Scientist: What surface of the target does this antibody Fv cover?

Colleague: A patch of an NlpC/P60 family protein from Micrococcales, where a glycine-rich loop lies beside a helix with hydrophobic residues and a lysine. All structures and binding effects here are computed, not measured in a laboratory.

Scientist: The target sequence is: MVAPPNGNVVQTAIAFARSQLGKPYVLGGAGPNTWDCSGLTMKAYAYAGVYIGAHSVNDQYYTARNKGQLVSYGAKQAGDLIFWGSGPGDFYHVGIYIGNGQMIAAPTEGDVVKVQSVWGSPWSQVARPSA

The starting heavy chain (HC) and light chain (LC), each numbered sequentially, are: VH: QVQLVQSGAEVKKPGSSVKVSCKASGYTYTSYQIHWVRQAPGQGLEWIGYIIPRNGGTEYNQKFKDKATITADESTNTAYMELSSLRSEDTAVYYCAREGLALEYWGQGTLVTVSS VL: DIQMTQSPSTLSASVGDRVTITCSASSSVLYVHWYQQKPGKAPKLLIYTTSRLQSGVPARFSGSGSGTEFTLTISSLQPDDFATYYCHQDVSSPLTFGQGTKVEVK

The first round is LC Y31F, where the tyrosine rests against target Tyr47. How would you classify it?

Colleague: As affinity-reducing, by prediction. No reliable pose emerges. Only the hydroxyl is removed, so it may matter.

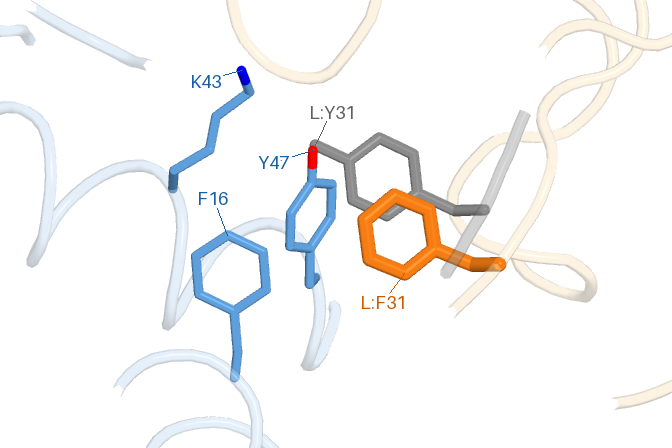
LC Y31F near target Phe16, Lys43 and Tyr47, with the old side chain gray, the new orange and target residues blue. In every panel, a dashed line is a polar contact in that particular model; some don't hold up in repeat predictions, and the text doesn't count them.

Scientist: HC I52Y replaces an isoleucine that grazes target Leu27, Gly28 and Gly29. What is the consequence?

Colleague: Reduced predicted binding, with no dependable pose. A ring may be too bulky so near the loop's backbone.

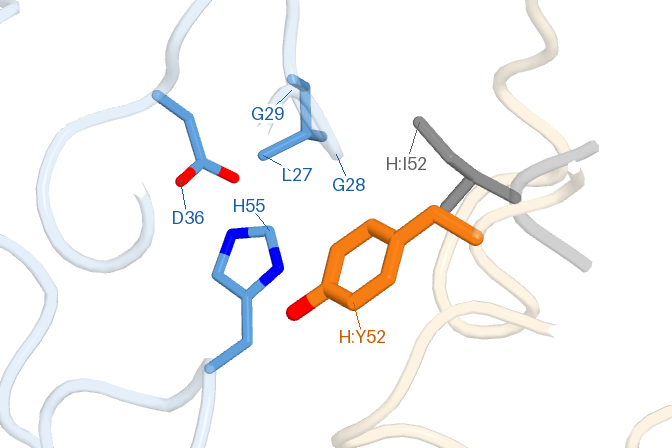
HC I52Y near target Leu27, Gly28 and Gly29.

Scientist: HC Ser31 brushes target His55. Where does HC S31W stand?

Colleague: Behind the starting design in predicted binding. Its placement is uncertain; perhaps tryptophan lacks room.

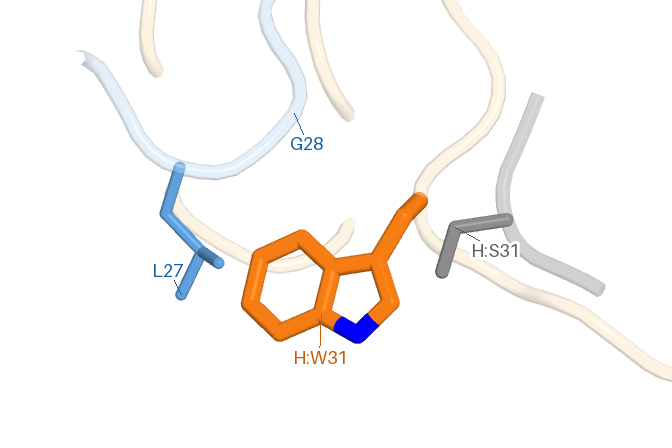
HC S31W near target Leu27 and Gly28.

Scientist: In HC Y29N + LC L95Y, the old tyrosine skims target Ser56 and the leucine lies against target Pro32. Which class?

Colleague: Predicted affinity-reducing, without a trustworthy pose. Either the lost ring or the added bulk could be responsible.

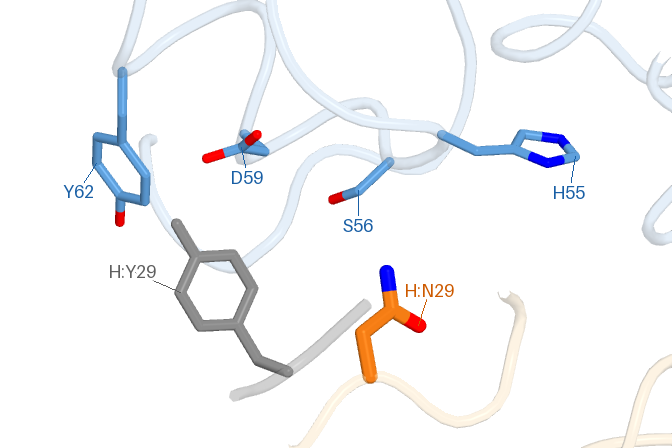
HC Y29N, laid onto the earlier pose, near target His55, Ser56 and Asp59.

Scientist: HC Gln33 lightly touches target Gly28, Gly29 and Ala30. What follows from HC Q33Y?

Colleague: Enhanced predicted binding, making this the best design so far. The tyrosine lies against target Ala30 and Gly31 and hydrogen-bonds to their backbone. Glycines leave backbone exposed, which probably suits a flat ring with a polar tip. The pose also shifts: HC Tyr50 meets target Pro32, HC Arg54 meets target Gly28, and the HC Gly100 backbone hydrogen-bonds to target Lys43, while LC Leu30 leaves target Tyr47.

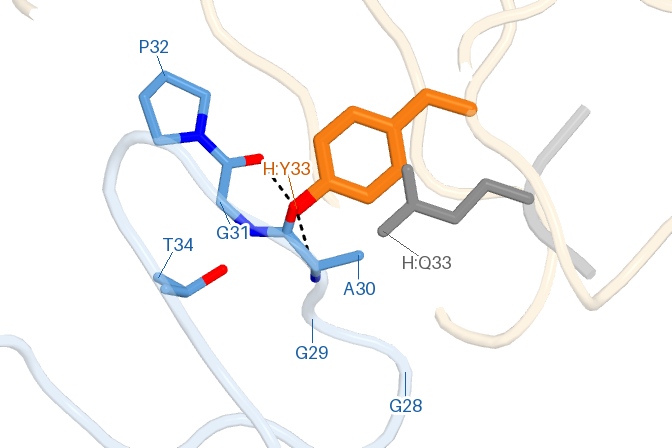
HC Q33Y near target Gly29, Ala30, Gly31 and Pro32.

Scientist: Building on that comes HC R54Y + LC Y31F. The arginine contacts target Leu27 and Gly28, the tyrosine target Phe16 and Tyr47. Where does it land?

Colleague: Far behind in predicted binding, with no reliable pose. LC Y31F has already lost alone, so we cannot single out HC R54Y.

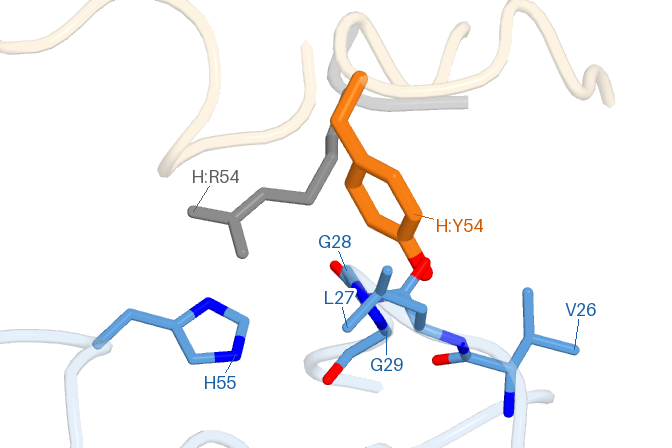
HC R54Y, laid onto the earlier pose, near target Val26, Leu27 and Gly28.

Scientist: HC Asn55 hydrogen-bonds to the backbone of target Leu27. How do you classify HC N55S?

Colleague: Predicted affinity-enhancing, so it is carried forward. Serine keeps that bond. HC Tyr33 gains contact with target Gly29 and LC Leu30 with target Phe16, though the HC Gly100 bond disappears. The shorter side chain may let the loops settle closer.

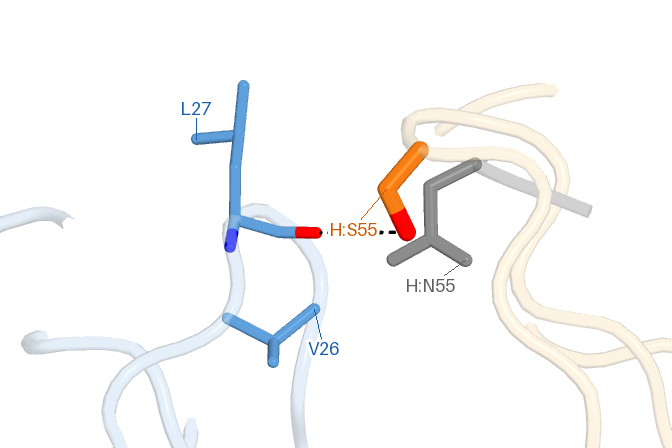
HC N55S near target Val26 and Leu27.

Scientist: Next is HC R54Y + HC G57N. The arginine still lies on target Leu27 and Gly28, and the glycine has no stable contact. The effect?

Colleague: Greatly reduced predicted binding, and no credible pose. Both variants containing HC R54Y have lost, which casts suspicion on it, but neither isolates it.

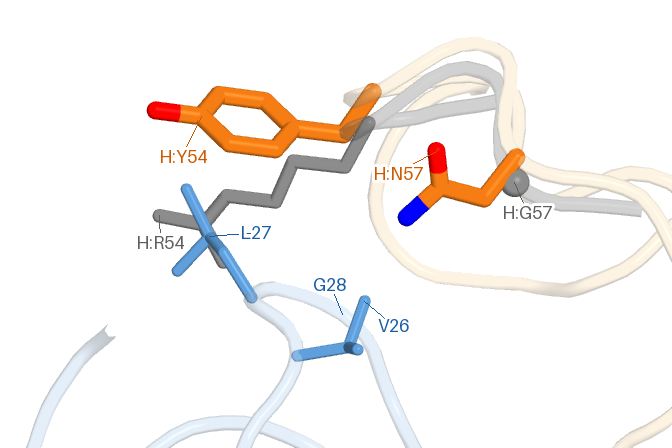
HC R54Y + HC G57N, laid onto the earlier pose, near target Val26, Leu27 and Gly28.

Scientist: HC Y32D + HC S55G replaces a tyrosine grazing target Ala54 and the serine bonded to target Leu27. How does it compare?

Colleague: It is predicted to fall far behind, with its placement unresolved. Glycine has no hydroxyl to offer, and aspartate puts a charge where a ring was. Either could hurt.

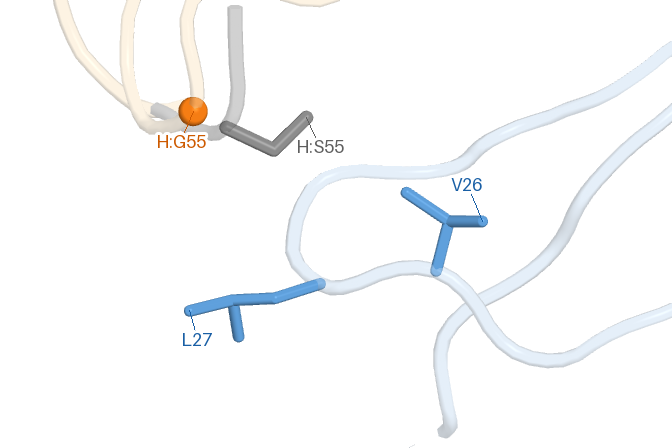
HC S55G near target Val26 and Leu27.

Scientist: In HC Y50M + HC R54K, the tyrosine sits on target Pro32 and the arginine on target Leu27 and Gly28. Your classification?

Colleague: Affinity-reducing in the prediction. Methionine only brushes target Gly31, and lysine keeps target Leu27 but loses Gly28. HC Glu59 gains packing against target Asn33. Aromatic rings stack well on proline, so that loss may count, although the two replacements cannot be separated.

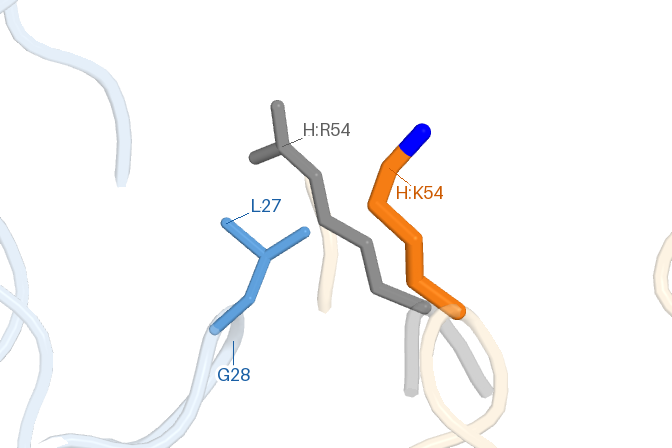
HC R54K near target Leu27 and Gly28.

Scientist: LC Y31F returns alone, now on the best design so far, where the tyrosine contacts target Tyr47. What happens?

Colleague: Predicted binding drops sharply. Phenylalanine still lies against target Tyr47, so the contacts don't explain it. The hydroxyl again appears to matter.

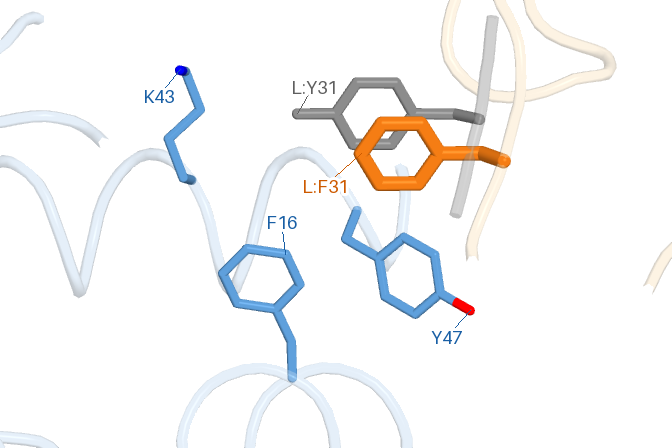
LC Y31F near target Phe16, Lys43 and Tyr47.

Scientist: HC L101T + LC L30Y replaces two leucines, the first against target Met42, Lys43 and Ala46, the second against target Phe16 and Tyr47. Where does that stand?

Colleague: Far behind in predicted binding, with no dependable pose. Threonine offers less hydrophobic surface and tyrosine needs more room; either might spoil the fit.

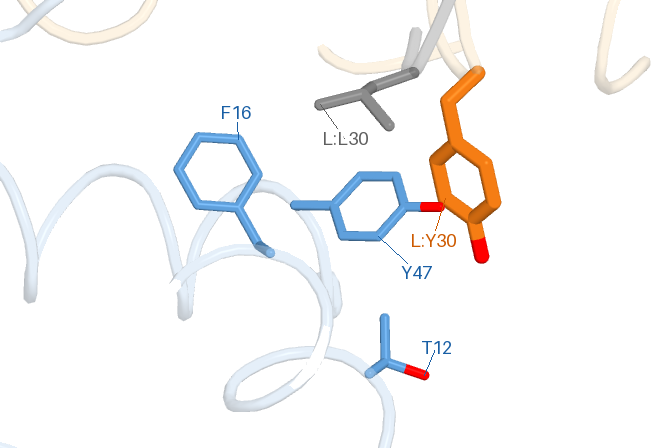
LC L30Y, laid onto the earlier pose, near target Thr12, Phe16 and Tyr47.

Scientist: LC Val91 just reaches target Pro32. Which class is LC V91I?

Colleague: About neutral for predicted affinity, so valine stays. Isoleucine touches the proline just as lightly, and its extra carbon apparently adds little.

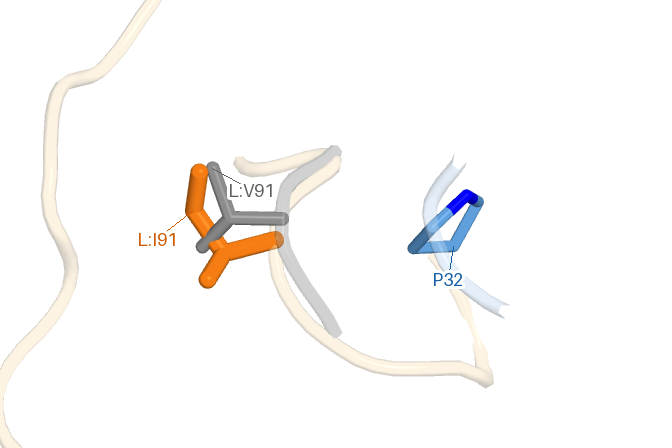
LC V91I near target Pro32.

Scientist: HC L101W replaces the leucine on target Met42, Lys43 and Ala46. How would you summarise it?

Colleague: Greatly reduced predicted binding. Tryptophan keeps target Ala46 and reaches Tyr51, but loses Met42 and Lys43. It probably cannot nestle against the helix as leucine does.

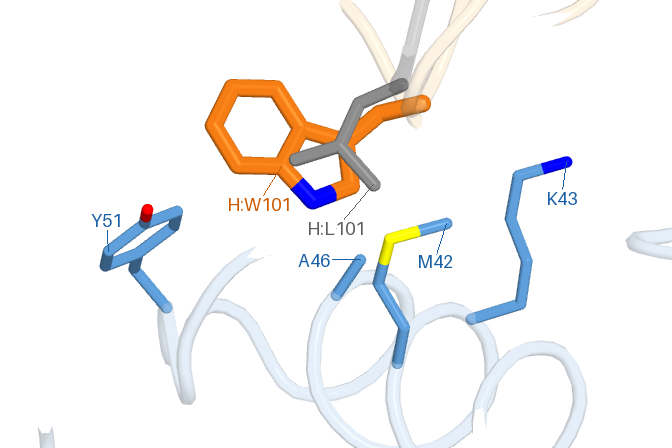
HC L101W near target Met42, Lys43, Ala46 and Tyr51.

Scientist: In HC G57N + HC A102R, neither old residue has a lasting target contact. How does it compare?

Colleague: It is predicted to move ahead and becomes the best design so far. Asparagine rests on target Val26, while arginine finds no steady partner. HC Thr30 now meets target Ala54 and His55, and HC Ser31 forms a backbone-to-backbone hydrogen bond with that histidine. The footprint widens, but neither replacement can take sole credit. Asparagine's presence here also points toward HC R54Y as the problem in their earlier pairing.

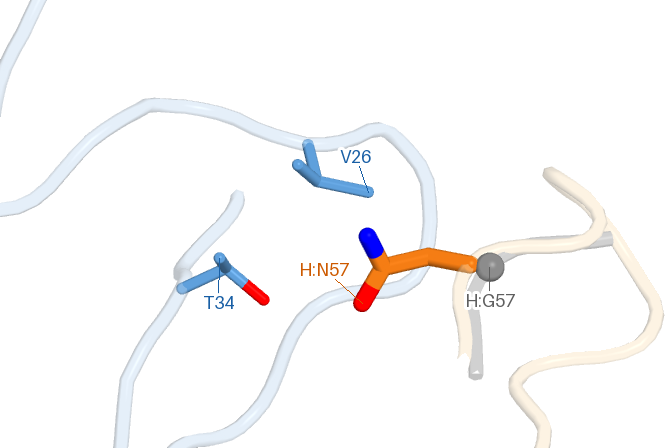
HC G57N near target Val26 and Thr34.

Scientist: HC Tyr33 covers target Gly29, Ala30 and Gly31, hydrogen-bonding to the backbone of the latter two. How do you classify HC Y33K?

Colleague: Strongly affinity-reducing, by prediction, with no reliable pose. Lysine can donate hydrogen bonds, but it is flexible and charged, and presumably cannot replace a flat ring.

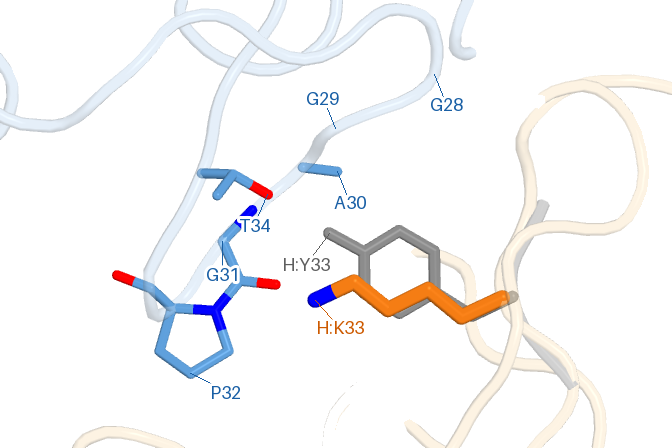
HC Y33K, laid onto the earlier pose, near target Gly29, Ala30 and Gly31.

Scientist: And the consequence of HC Y33F, replacing the same tyrosine on that loop?

Colleague: Greatly reduced predicted binding, again without a credible pose. Phenylalanine keeps the ring but cannot hydrogen-bond through its side chain. Considering glutamine and lysine too, this position seems to need both ring and hydroxyl.

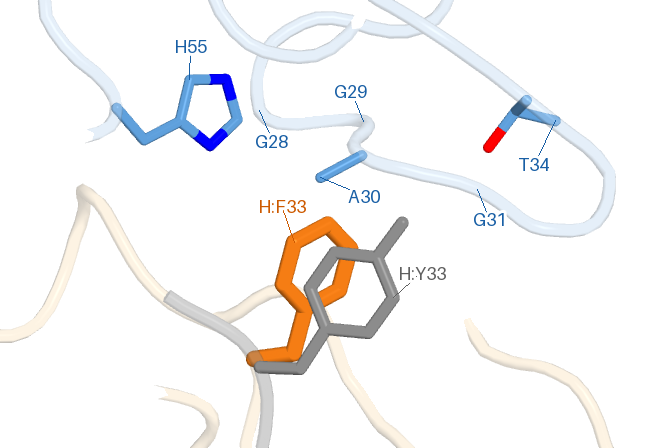
HC Y33F, laid onto the earlier pose, near target Gly29, Ala30 and Gly31.

Scientist: Which design is best overall?

Colleague: The one carrying HC Q33Y + HC N55S + HC G57N + HC A102R. It is predicted to bind far better than the start, with a confidently modelled interface. Its sequences are: VH: QVQLVQSGAEVKKPGSSVKVSCKASGYTYTSYYIHWVRQAPGQGLEWIGYIIPRSGNTEYNQKFKDKATITADESTNTAYMELSSLRSEDTAVYYCAREGLRLEYWGQGTLVTVSS VL: DIQMTQSPSTLSASVGDRVTITCSASSSVLYVHWYQQKPGKAPKLLIYTTSRLQSGVPARFSGSGSGTEFTLTISSLQPDDFATYYCHQDVSSPLTFGQGTKVEVK

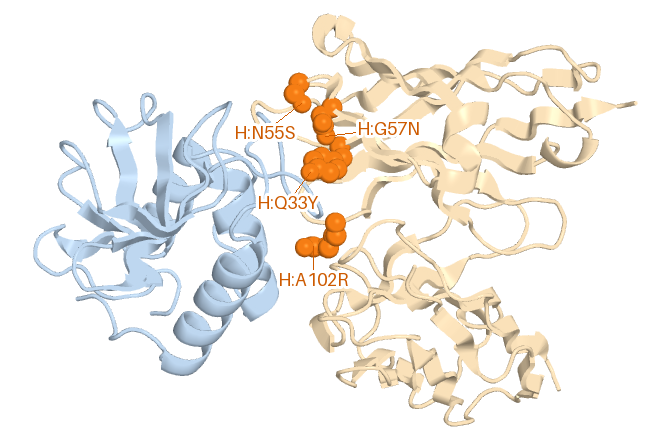
The final complex, target pale blue and binder pale orange, with side chains that differ from the start as orange spheres.

Scientist: So what does this target want from a binder?

Colleague: Along the target's glycine-rich loop, the predictions favor close packing and hydrogen bonds to backbone: tyrosine at HC 33 and a small, polar serine at HC 55. Around them, the best design keeps HC Ile52, Arg54 and Tyr50 against target Gly28, Leu27 and Pro32 respectively, and HC Glu59 bonded to target Asn33. HC Asn57 and Arg102 are supported only as a pair. Nearby, HC Tyr29 hydrogen-bonds to target Asp59, and HC Ser31 to the backbone of target His55.

On the helix side, the predictions favor leucine at HC 101 and tyrosine at LC 31. LC Leu30 sits against target Phe16 and Tyr47, and HC Glu99 retains its salt bridge to target Lys43, though that glutamate is never varied.

They argue against bulky aromatics at HC 31, 52 and 101, more tentatively against tyrosine at HC 54, and against removing the hydroxyl from HC Tyr33 or LC Tyr31.